A binder at this site has to satisfy two kinds of chemistry at once. The target, a peptidase M41 domain-containing protein from Nitrobacter, presents nonpolar side chains along a helix, close to a pair of arginines and to loops with exposed backbone groups. Covering nonpolar surface is generally favorable, but any charged or polar group covered along with it needs a partner to replace the water it loses.

The target sequence is: MGKKETIAHHEAGHAVIARVLDIPVSYATLDALDGAGAVVTTSSATHLAPDDLEAPEKYAIVALAGPQAQHHYRPMSLAAQNRACDGGWRVDRANATSLLAMLVLRQHGKPAVPGSYVELDGPETEEFGRLFSHTTQKTADLVQENWSAIQRVAAALLSRPALTEEDIDALIAAHDN

The starting minibinder is: MREYTEEDAKQLDGMSVKQAVEHIRAQGYEVFVLRAKDGVALVVFDNEHPPFVFFKPFTEADR

Backbone model:
């Protein structure tokens, strides 16, 4: 039960923070029918305009929200997490890294799209570091601010086969009275 | 977990990128590598602190 609850809070972090940032969610489940395991399906960043300076950060926050919610629910060292859980957190952090590097390039007028080659210069590397630190803190704040909604969505994921966007929005809008 | 510091990054001086990544992971962190001019940007994660990002130049060991 502890592993499945940890995964549920991880996925709830993705789902809730995506909706708070107005990113569409097709569905969320702990047991995808195609055998993919736990998944939250959001709209793809692959079609973002090359000059979009807001969306890369939003998608990076959504990616980081999974590991952040997981840690908020049950703090673990990376070593303990690697022993107890699959590598989903690693994919999320890799995605955030790529998105924030892309954002830095776009801020300097360089074309960058998801999946393209990324090479930072020295000043861009320093900006990337500051941006990542800021984005990490912003994600932690959002997870804390939305913790009750994340808990409600995690509980729903443990009791239902899947959640739609409408289900997630309803759970976010619910209140604790 | 202890926050990764600039002093920790200095311990990597002289290492290849591969050696540096292995060293960072052996300390219990996770690390991602981004291409940079004449080296790499290393992004060091733990579960408690913002990532520590720094430039590591290529060395003779990277040949």
């Amino acid at each position: 039960m502890g592993k499945k609850e940890t995964i549920a809070h991880h996925e709830a972090g993705h789902a809730v923070i995506a909706r708070v940032l107005d990113i569409p969610v097709s569905y969320a489940t702990l047991d995808a029918l195609d055998g993919a395991g736990a998944v939250v399906t959001t709209s793809s960043a692959t079609h973002l305009a090359p000059d979009d300076l807001e969306a890369p950060e939003k998608y990076a926050i959504v990616a980081l929200a999974g590991p952040q919610a997981q840690h908020h629910y049950r703090p673990m060292s990376l070593a303990a997490q690697n022993r107890a859980c699959d590598g989903g957190w690693r994919v999320d952090r890799a995605n955030a890294t790529s998105l924030l590097a892309m954002l830095v390039l776009r801020q300097h007028g360089k074309p960058a799209v998801p999946g393209s080659y990324v090479e930072l210069d020295g000043p861009e590397t320093e900006e990337f570091g500051r941006l990542f630190s800021h984005t990490t803190q912003k994600t932690a704040d959002l997870v804390q601010e939305n913790w009750s909604a994340i808990q409600r969505v995690a509980a729903a994921l443990l009791s239902r086969p899947a959640l739609t966007e409408e289900d997630i929005d309803a759970l976010i809008a619910a209140h604790d009275n | 977990m202890r926050e990764y510091t600039e002093e920790d990054a200095k311990q990597l001086d002289g290492m290849s990128v591969k050696q540096a990544v292995e060293h960072i992971r052996a300390q219990g962190y996770e690390v991602f590598v981004l291409r940079a001019k004449d080296g790499v940007a290393l992004v060091v994660f733990d579960n408690e602190h913002p990532p520590f990002v720094f430039f590591k130049p290529f060395t003779e060991a990277d040949r």

All structures and effects on binding described here come from computed models of the complex, and none is measured.

In the starting model, the binder's first strand lays Glu30 and Phe32 near target Arg90, sets Leu34 against Phe128, and forms backbone hydrogen bonds with Leu120. The other two strands bring Val43, Phe45 and Val53 to the target helix bearing Phe128 and Phe132, and the loop between them adds Asn47, Pro50 and Pro51. Throughout, residues numbered up to 63 belong to the binder and higher ones to the target. Each variant is compared with the parent sequence, the best design up to that point.

The first mutation, F55H, is predicted to improve binding and enters the parent sequence. Phe55, on the third strand, has no consistent contact with the target, and histidine only grazes Thr125. A more polar ring may suit this peripheral position, although so light a contact explains little.

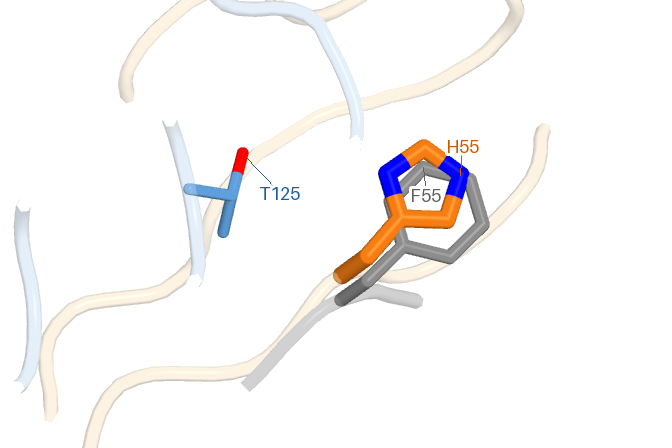
F55H is shown beside target Thr125, with the old side chain in gray, the new one in orange and the target in blue. In every panel, a dashed line is a polar contact in that particular model; the description keeps to bonds found in a majority of the models.

E48D/P51A is predicted to be severely damaging. In the binder's loop, the shorter Asp48 loses a faint contact with target His71, while Ala51 still meets Phe132 and adds a backbone hydrogen bond to Ser133. However, Phe45 leaves Phe132, and Asn47 loses both its hydrogen bond to His71 and its packing against Leu78. The loop appears to shift, and either mutation could be responsible.

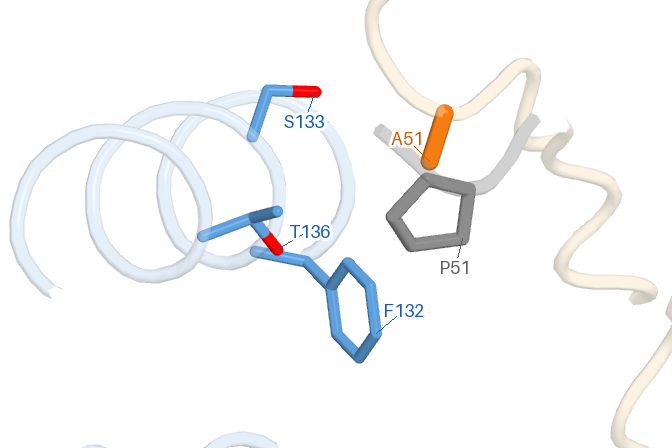
P51A is shown with target Phe132, Ser133 and Thr136.

A36E/E48A underperforms by a wide margin in silico. In the parent sequence, Ala36 on the first strand lightly touches target Glu119, Leu120 and Thr125, and Glu48 brushes His71. The variant cannot be placed reliably on the target. Crowding by Glu36 or repulsion from Glu119 is plausible, but cannot be separated from the loss of Glu48.

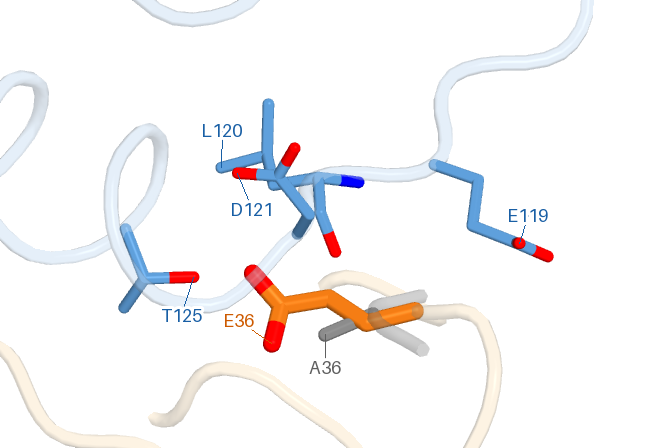
A36E, laid onto the parent's pose, is shown with target Glu119, Leu120, Asp121 and Thr125.

F32H is predicted to be tolerated, with essentially no change, and the parent sequence stays as it is. Histidine rests against target Arg90, Arg93 and Ala94 just as phenylalanine does, suggesting that either flat ring serves here. Nearby, binder Glu30 trades its salt bridge to Arg90 for a packing contact.

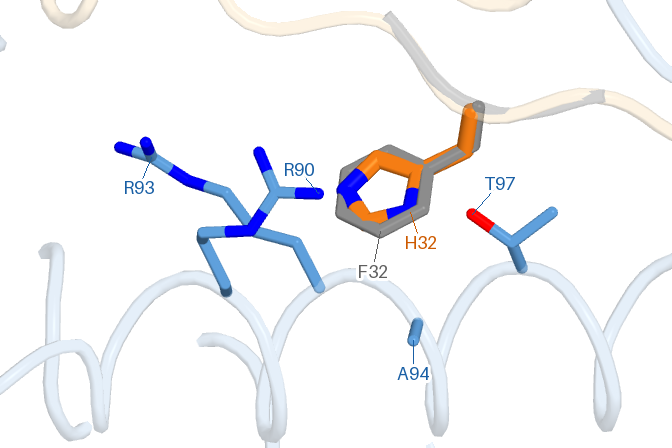
F32H is shown with target Arg90, Arg93, Ala94 and Thr97.

P50N is predicted to impair binding. Pro50 lies against target Ser133 and Thr136, whereas asparagine finds no lasting partner. Binder Asn47 also loses its contact with Leu78 and its hydrogen bonds to Gln81 and the Met76 backbone, though Glu48 gains one to His71. Proline restricts backbone rotation, so it probably shapes the loop as well as supplying surface.

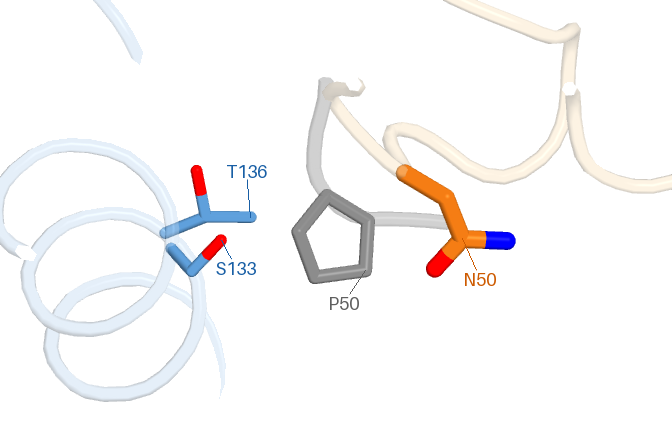
P50N appears beside target Ser133 and Thr136.

The R35L variant underperforms in silico. Leucine preserves the first strand's backbone hydrogen bond with target Leu120 and lies against Tyr117 and Glu119, but it cannot reproduce the arginine's hydrogen bond to Tyr117. A purely nonpolar side chain seems a poorer match for these polar neighbors.

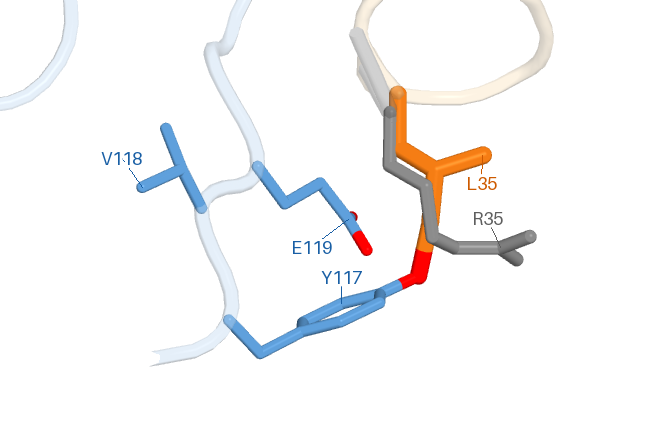
R35L is shown with target Tyr117, Val118 and Glu119.

F45A is predicted to impair binding greatly. From the second strand, Phe45 spans target Arg93 and Phe132, linking the charged and nonpolar parts of the site. With alanine, no dependable binding arrangement emerges, presumably because a methyl group leaves most of that space empty.

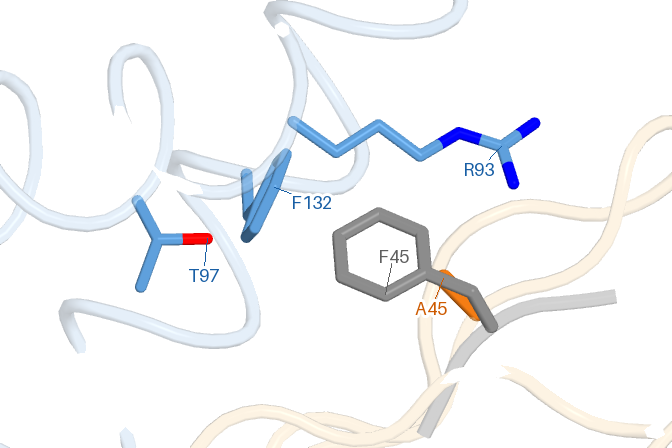
F45A is shown with target Arg93, Thr97 and Phe132.

L34V is predicted to be advantageous and is carried forward. Leucine on the first strand contacts target Thr97 and Phe128, whereas valine contacts Leu120 and Phe128, and binder Pro51 now also reaches Thr136. Shorter and branched at its beta carbon, valine favors strand geometry and may seat this strand more snugly.

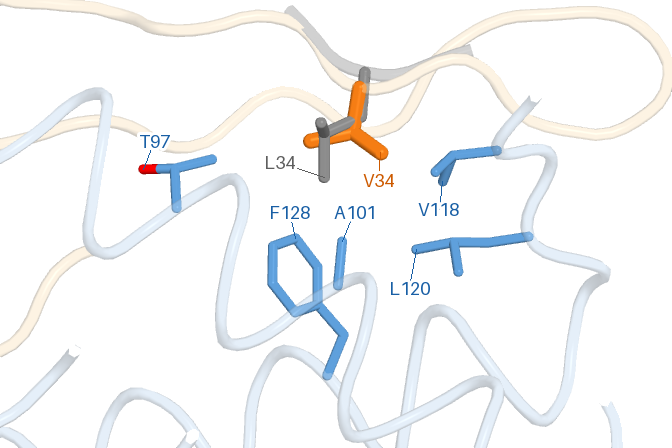
L34V appears among target Thr97, Ala101, Val118, Leu120 and Phe128.

With A36L, predicted binding falls sharply. Ala36 now sits directly against target Leu120, between two binder residues that bond to the Leu120 backbone. The leucine variant has no trustworthy pose, which suggests that this close approach leaves little room for bulk.

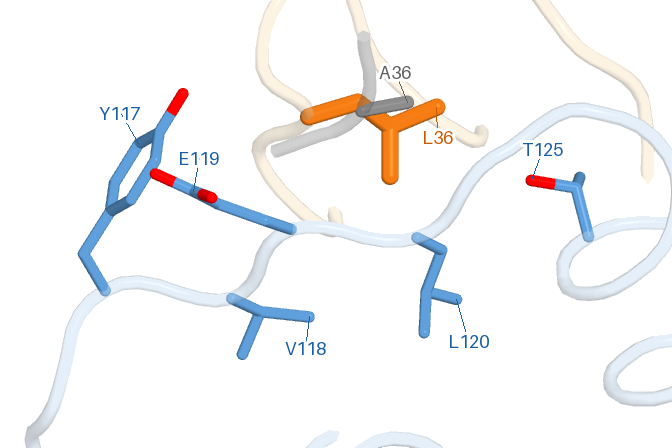
A36L is shown with target Tyr117, Val118, Glu119, Leu120 and Thr125.

E30F/P51I is predicted to be highly damaging. In the parent sequence, Glu30 leans on target Trp89 and forms a salt bridge with Arg90, while Pro51 covers Phe132 and Thr136. The variant gives up both a complementary charge and a loop constraint, and its placement is too uncertain to show which matters more.

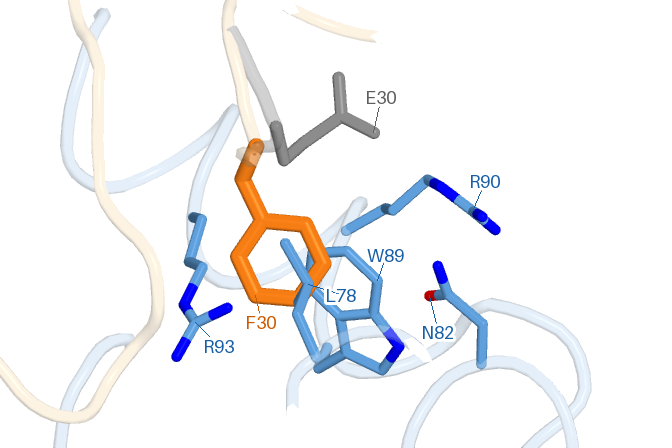
E30F, laid onto the parent's pose, is shown with target Leu78, Asn82, Trp89, Arg90 and Arg93.

F32L/A36M falls far below the parent sequence in silico, and the model settles on no reliable complex. Leucine removes the ring that lies against target Arg90, Arg93 and Ala94, while methionine adds bulk beside Leu120. Crowding would agree with the A36L result, although F32L may also contribute.

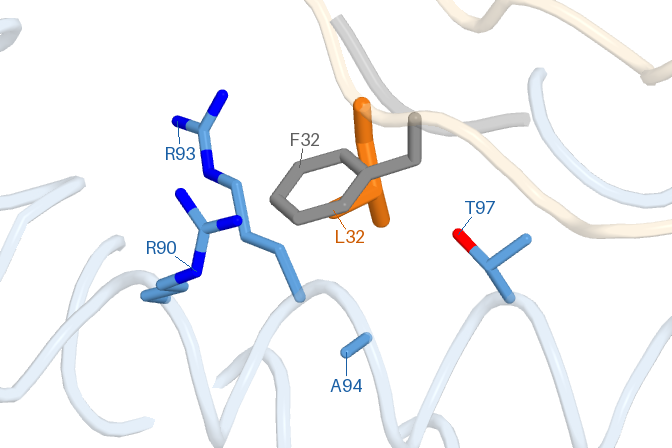
F32L is shown with target Arg90, Arg93, Ala94 and Thr97.

A36G is predicted to impair binding. Without the methyl group, position 36 only skims target Glu119 and Leu120. Binder Ala41 gains contacts with Thr125 and Phe128, but Lys37 loses its backbone hydrogen bond to Leu120 and Arg35 leaves Glu119. Alanine thus appears small enough to fit, yet better than flexible glycine at holding the strand in place.

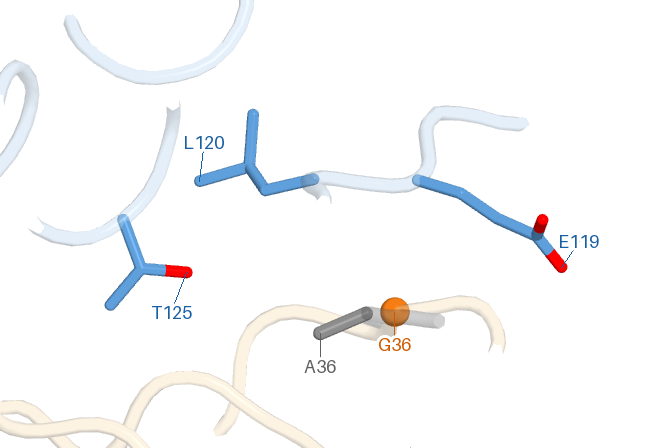
A36G appears beside target Glu119, Leu120 and Thr125.

P51N underperforms severely in silico. Asparagine keeps proline's contact with target Phe132 and replaces its packing against Thr136 with a hydrogen bond, so the contacts hardly account for so large a loss. The rigidity or nonpolar surface of the proline ring may be what matters.

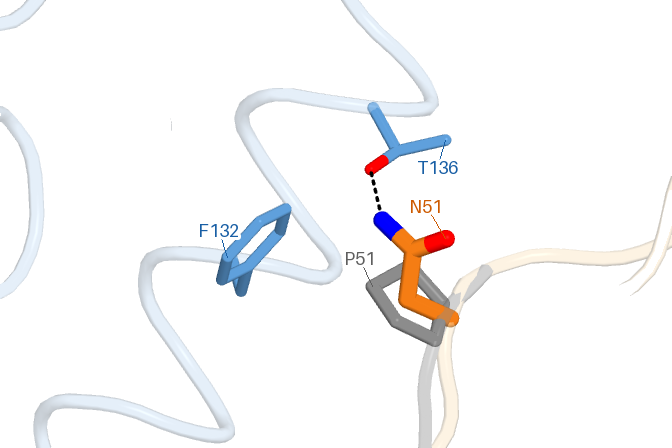
P51N is shown with target Phe132 and Thr136.

R25E/F32H outperforms the parent sequence in silico and replaces it. Arg25, on the binder's second helix, has no stable target contact, whereas Glu25 forms a salt bridge with Arg90. Glu30 leaves Trp89 and moves its salt bridge to Arg93, the Val31 backbone bonds to Arg90, and His32 keeps phenylalanine's contacts. Each of the two target arginines now has an acidic partner. Since F32H alone is neutral in an earlier parent, the charge reversal is the likelier source of the gain, though the two may cooperate.

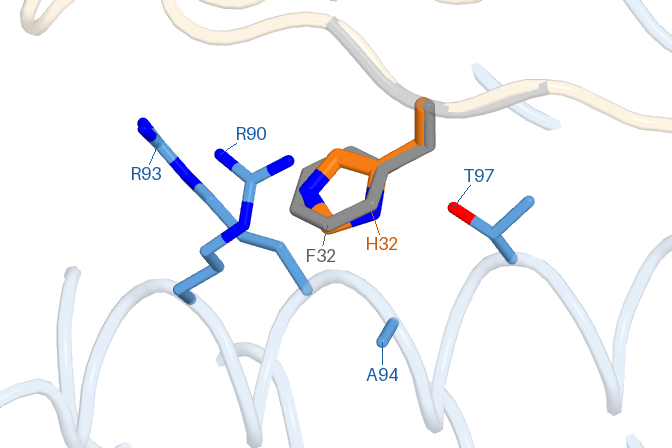
The F32H mutation of this pair is shown with target Arg90, Arg93, Ala94 and Thr97.

R35E/P51A is predicted to impair binding strongly. Glu35 keeps the backbone bond with target Leu120 and hydrogen bonds to Tyr117, but places a negative charge near Glu119. Ala51 still touches Phe132. Repulsion and loss of the proline are both credible causes, and this variant does not distinguish them.

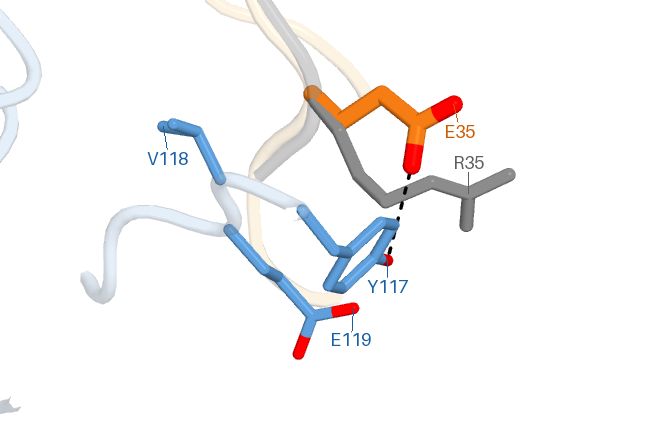
R35E appears with target Tyr117, Val118 and Glu119.

F45Y is predicted to be very damaging. Tyrosine still lies against target Arg93 and Phe132, but hydrogen bonds from the binder's Asp46 backbone to Arg93 and from Glu48 to His71 disappear, as does the contact of Pro50 with Ser133. Accommodating the added hydroxyl may displace the adjoining loop.

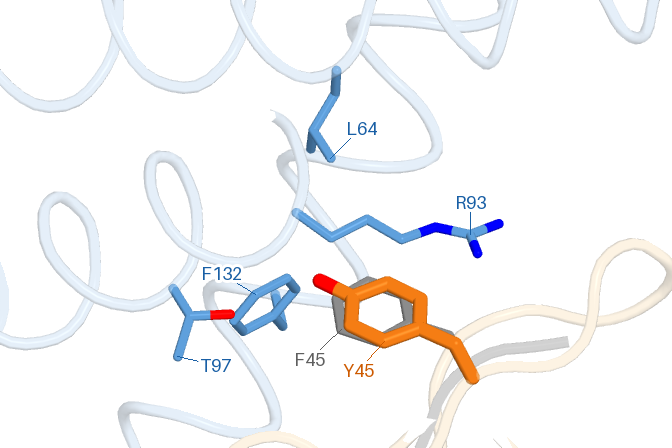
F45Y is shown with target Leu64, Arg93, Thr97 and Phe132.

For E30L/V53F, the computed outcome is a large loss, with no credible bound pose. Leucine cannot form Glu30's salt bridge with target Arg93. Phenylalanine may also be too large where Val53 fits against Phe128, Gly129 and Phe132, but neither effect is isolated.

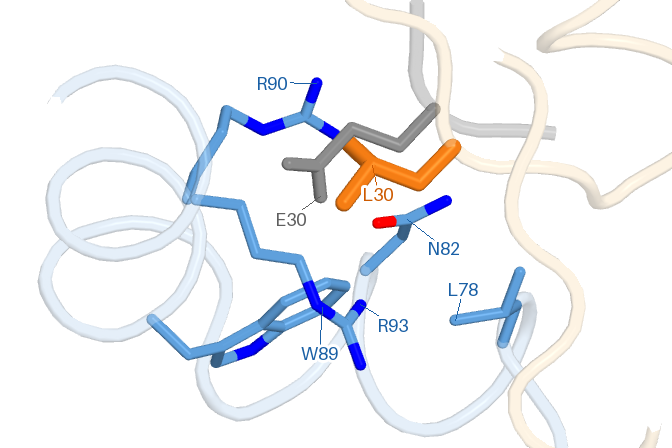
E30L is shown with target Leu78, Asn82, Trp89, Arg90 and Arg93.

F54V is predicted to be neutral and is not carried forward. Phe54, on the third strand, only brushes target Thr125, and valine makes no persistent contact. Although binder Val53 loses touch with Phe132, position 54 seems to contribute little.

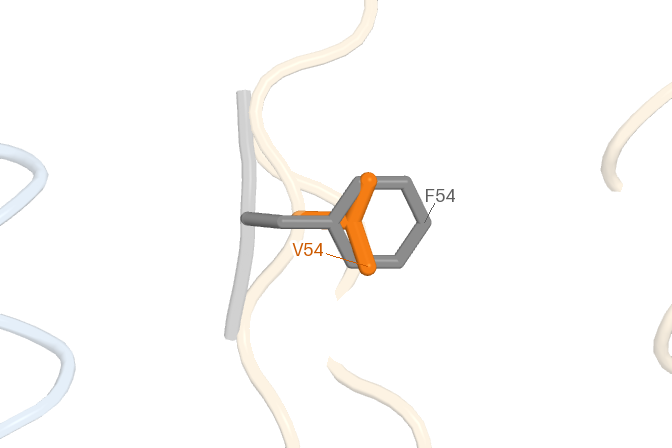
F54V is shown with no target residue close enough to be drawn.

The best design overall carries R25E/F32H/L34V/F55H. It far outperforms the start in silico, and its interface is modelled with confidence.

Its sequence is: MREYTEEDAKQLDGMSVKQAVEHIEAQGYEVHVVRAKDGVALVVFDNEHPPFVFHKPFTEADR

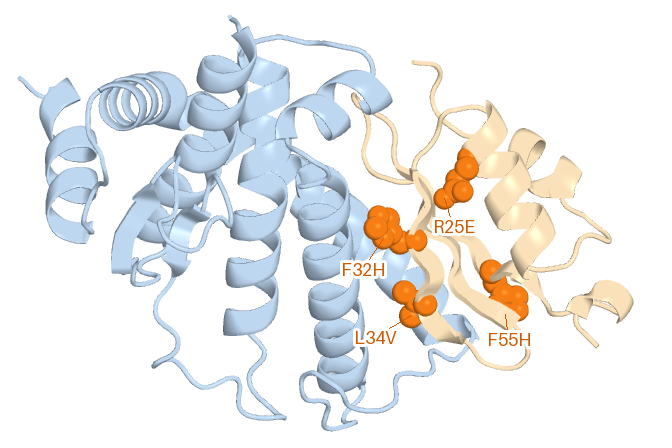
The whole final complex shows the target in pale blue and the binder in pale orange, with side chains that differ from the start as orange spheres.

Against this target, the predictions favor closely sized nonpolar side chains over Leu120, Phe128 and Phe132. The binder supplies valine at 34, alanine at 36 and phenylalanine at 45, with Val43 and Val53 completing the modelled patch. Target Arg90 and Arg93 are best met by glutamates at 25 and 30, with either histidine or phenylalanine at 32. Arginine is preferred at 35, where the strand pairs with the Leu120 backbone, and prolines at 50 and 51 appear to support the loop that carries the hydrogen bonds of Asn47 and Glu48. At the rim, histidine is favored over phenylalanine at 55.

The predictions argue against enlarging or removing the side chain at 36, shrinking Phe45 or giving it a hydroxyl, and replacing either loop proline. Nonpolar residues at 30, an acid at 35 and a large ring at 53 also look unfavorable, although that evidence comes only from paired mutations.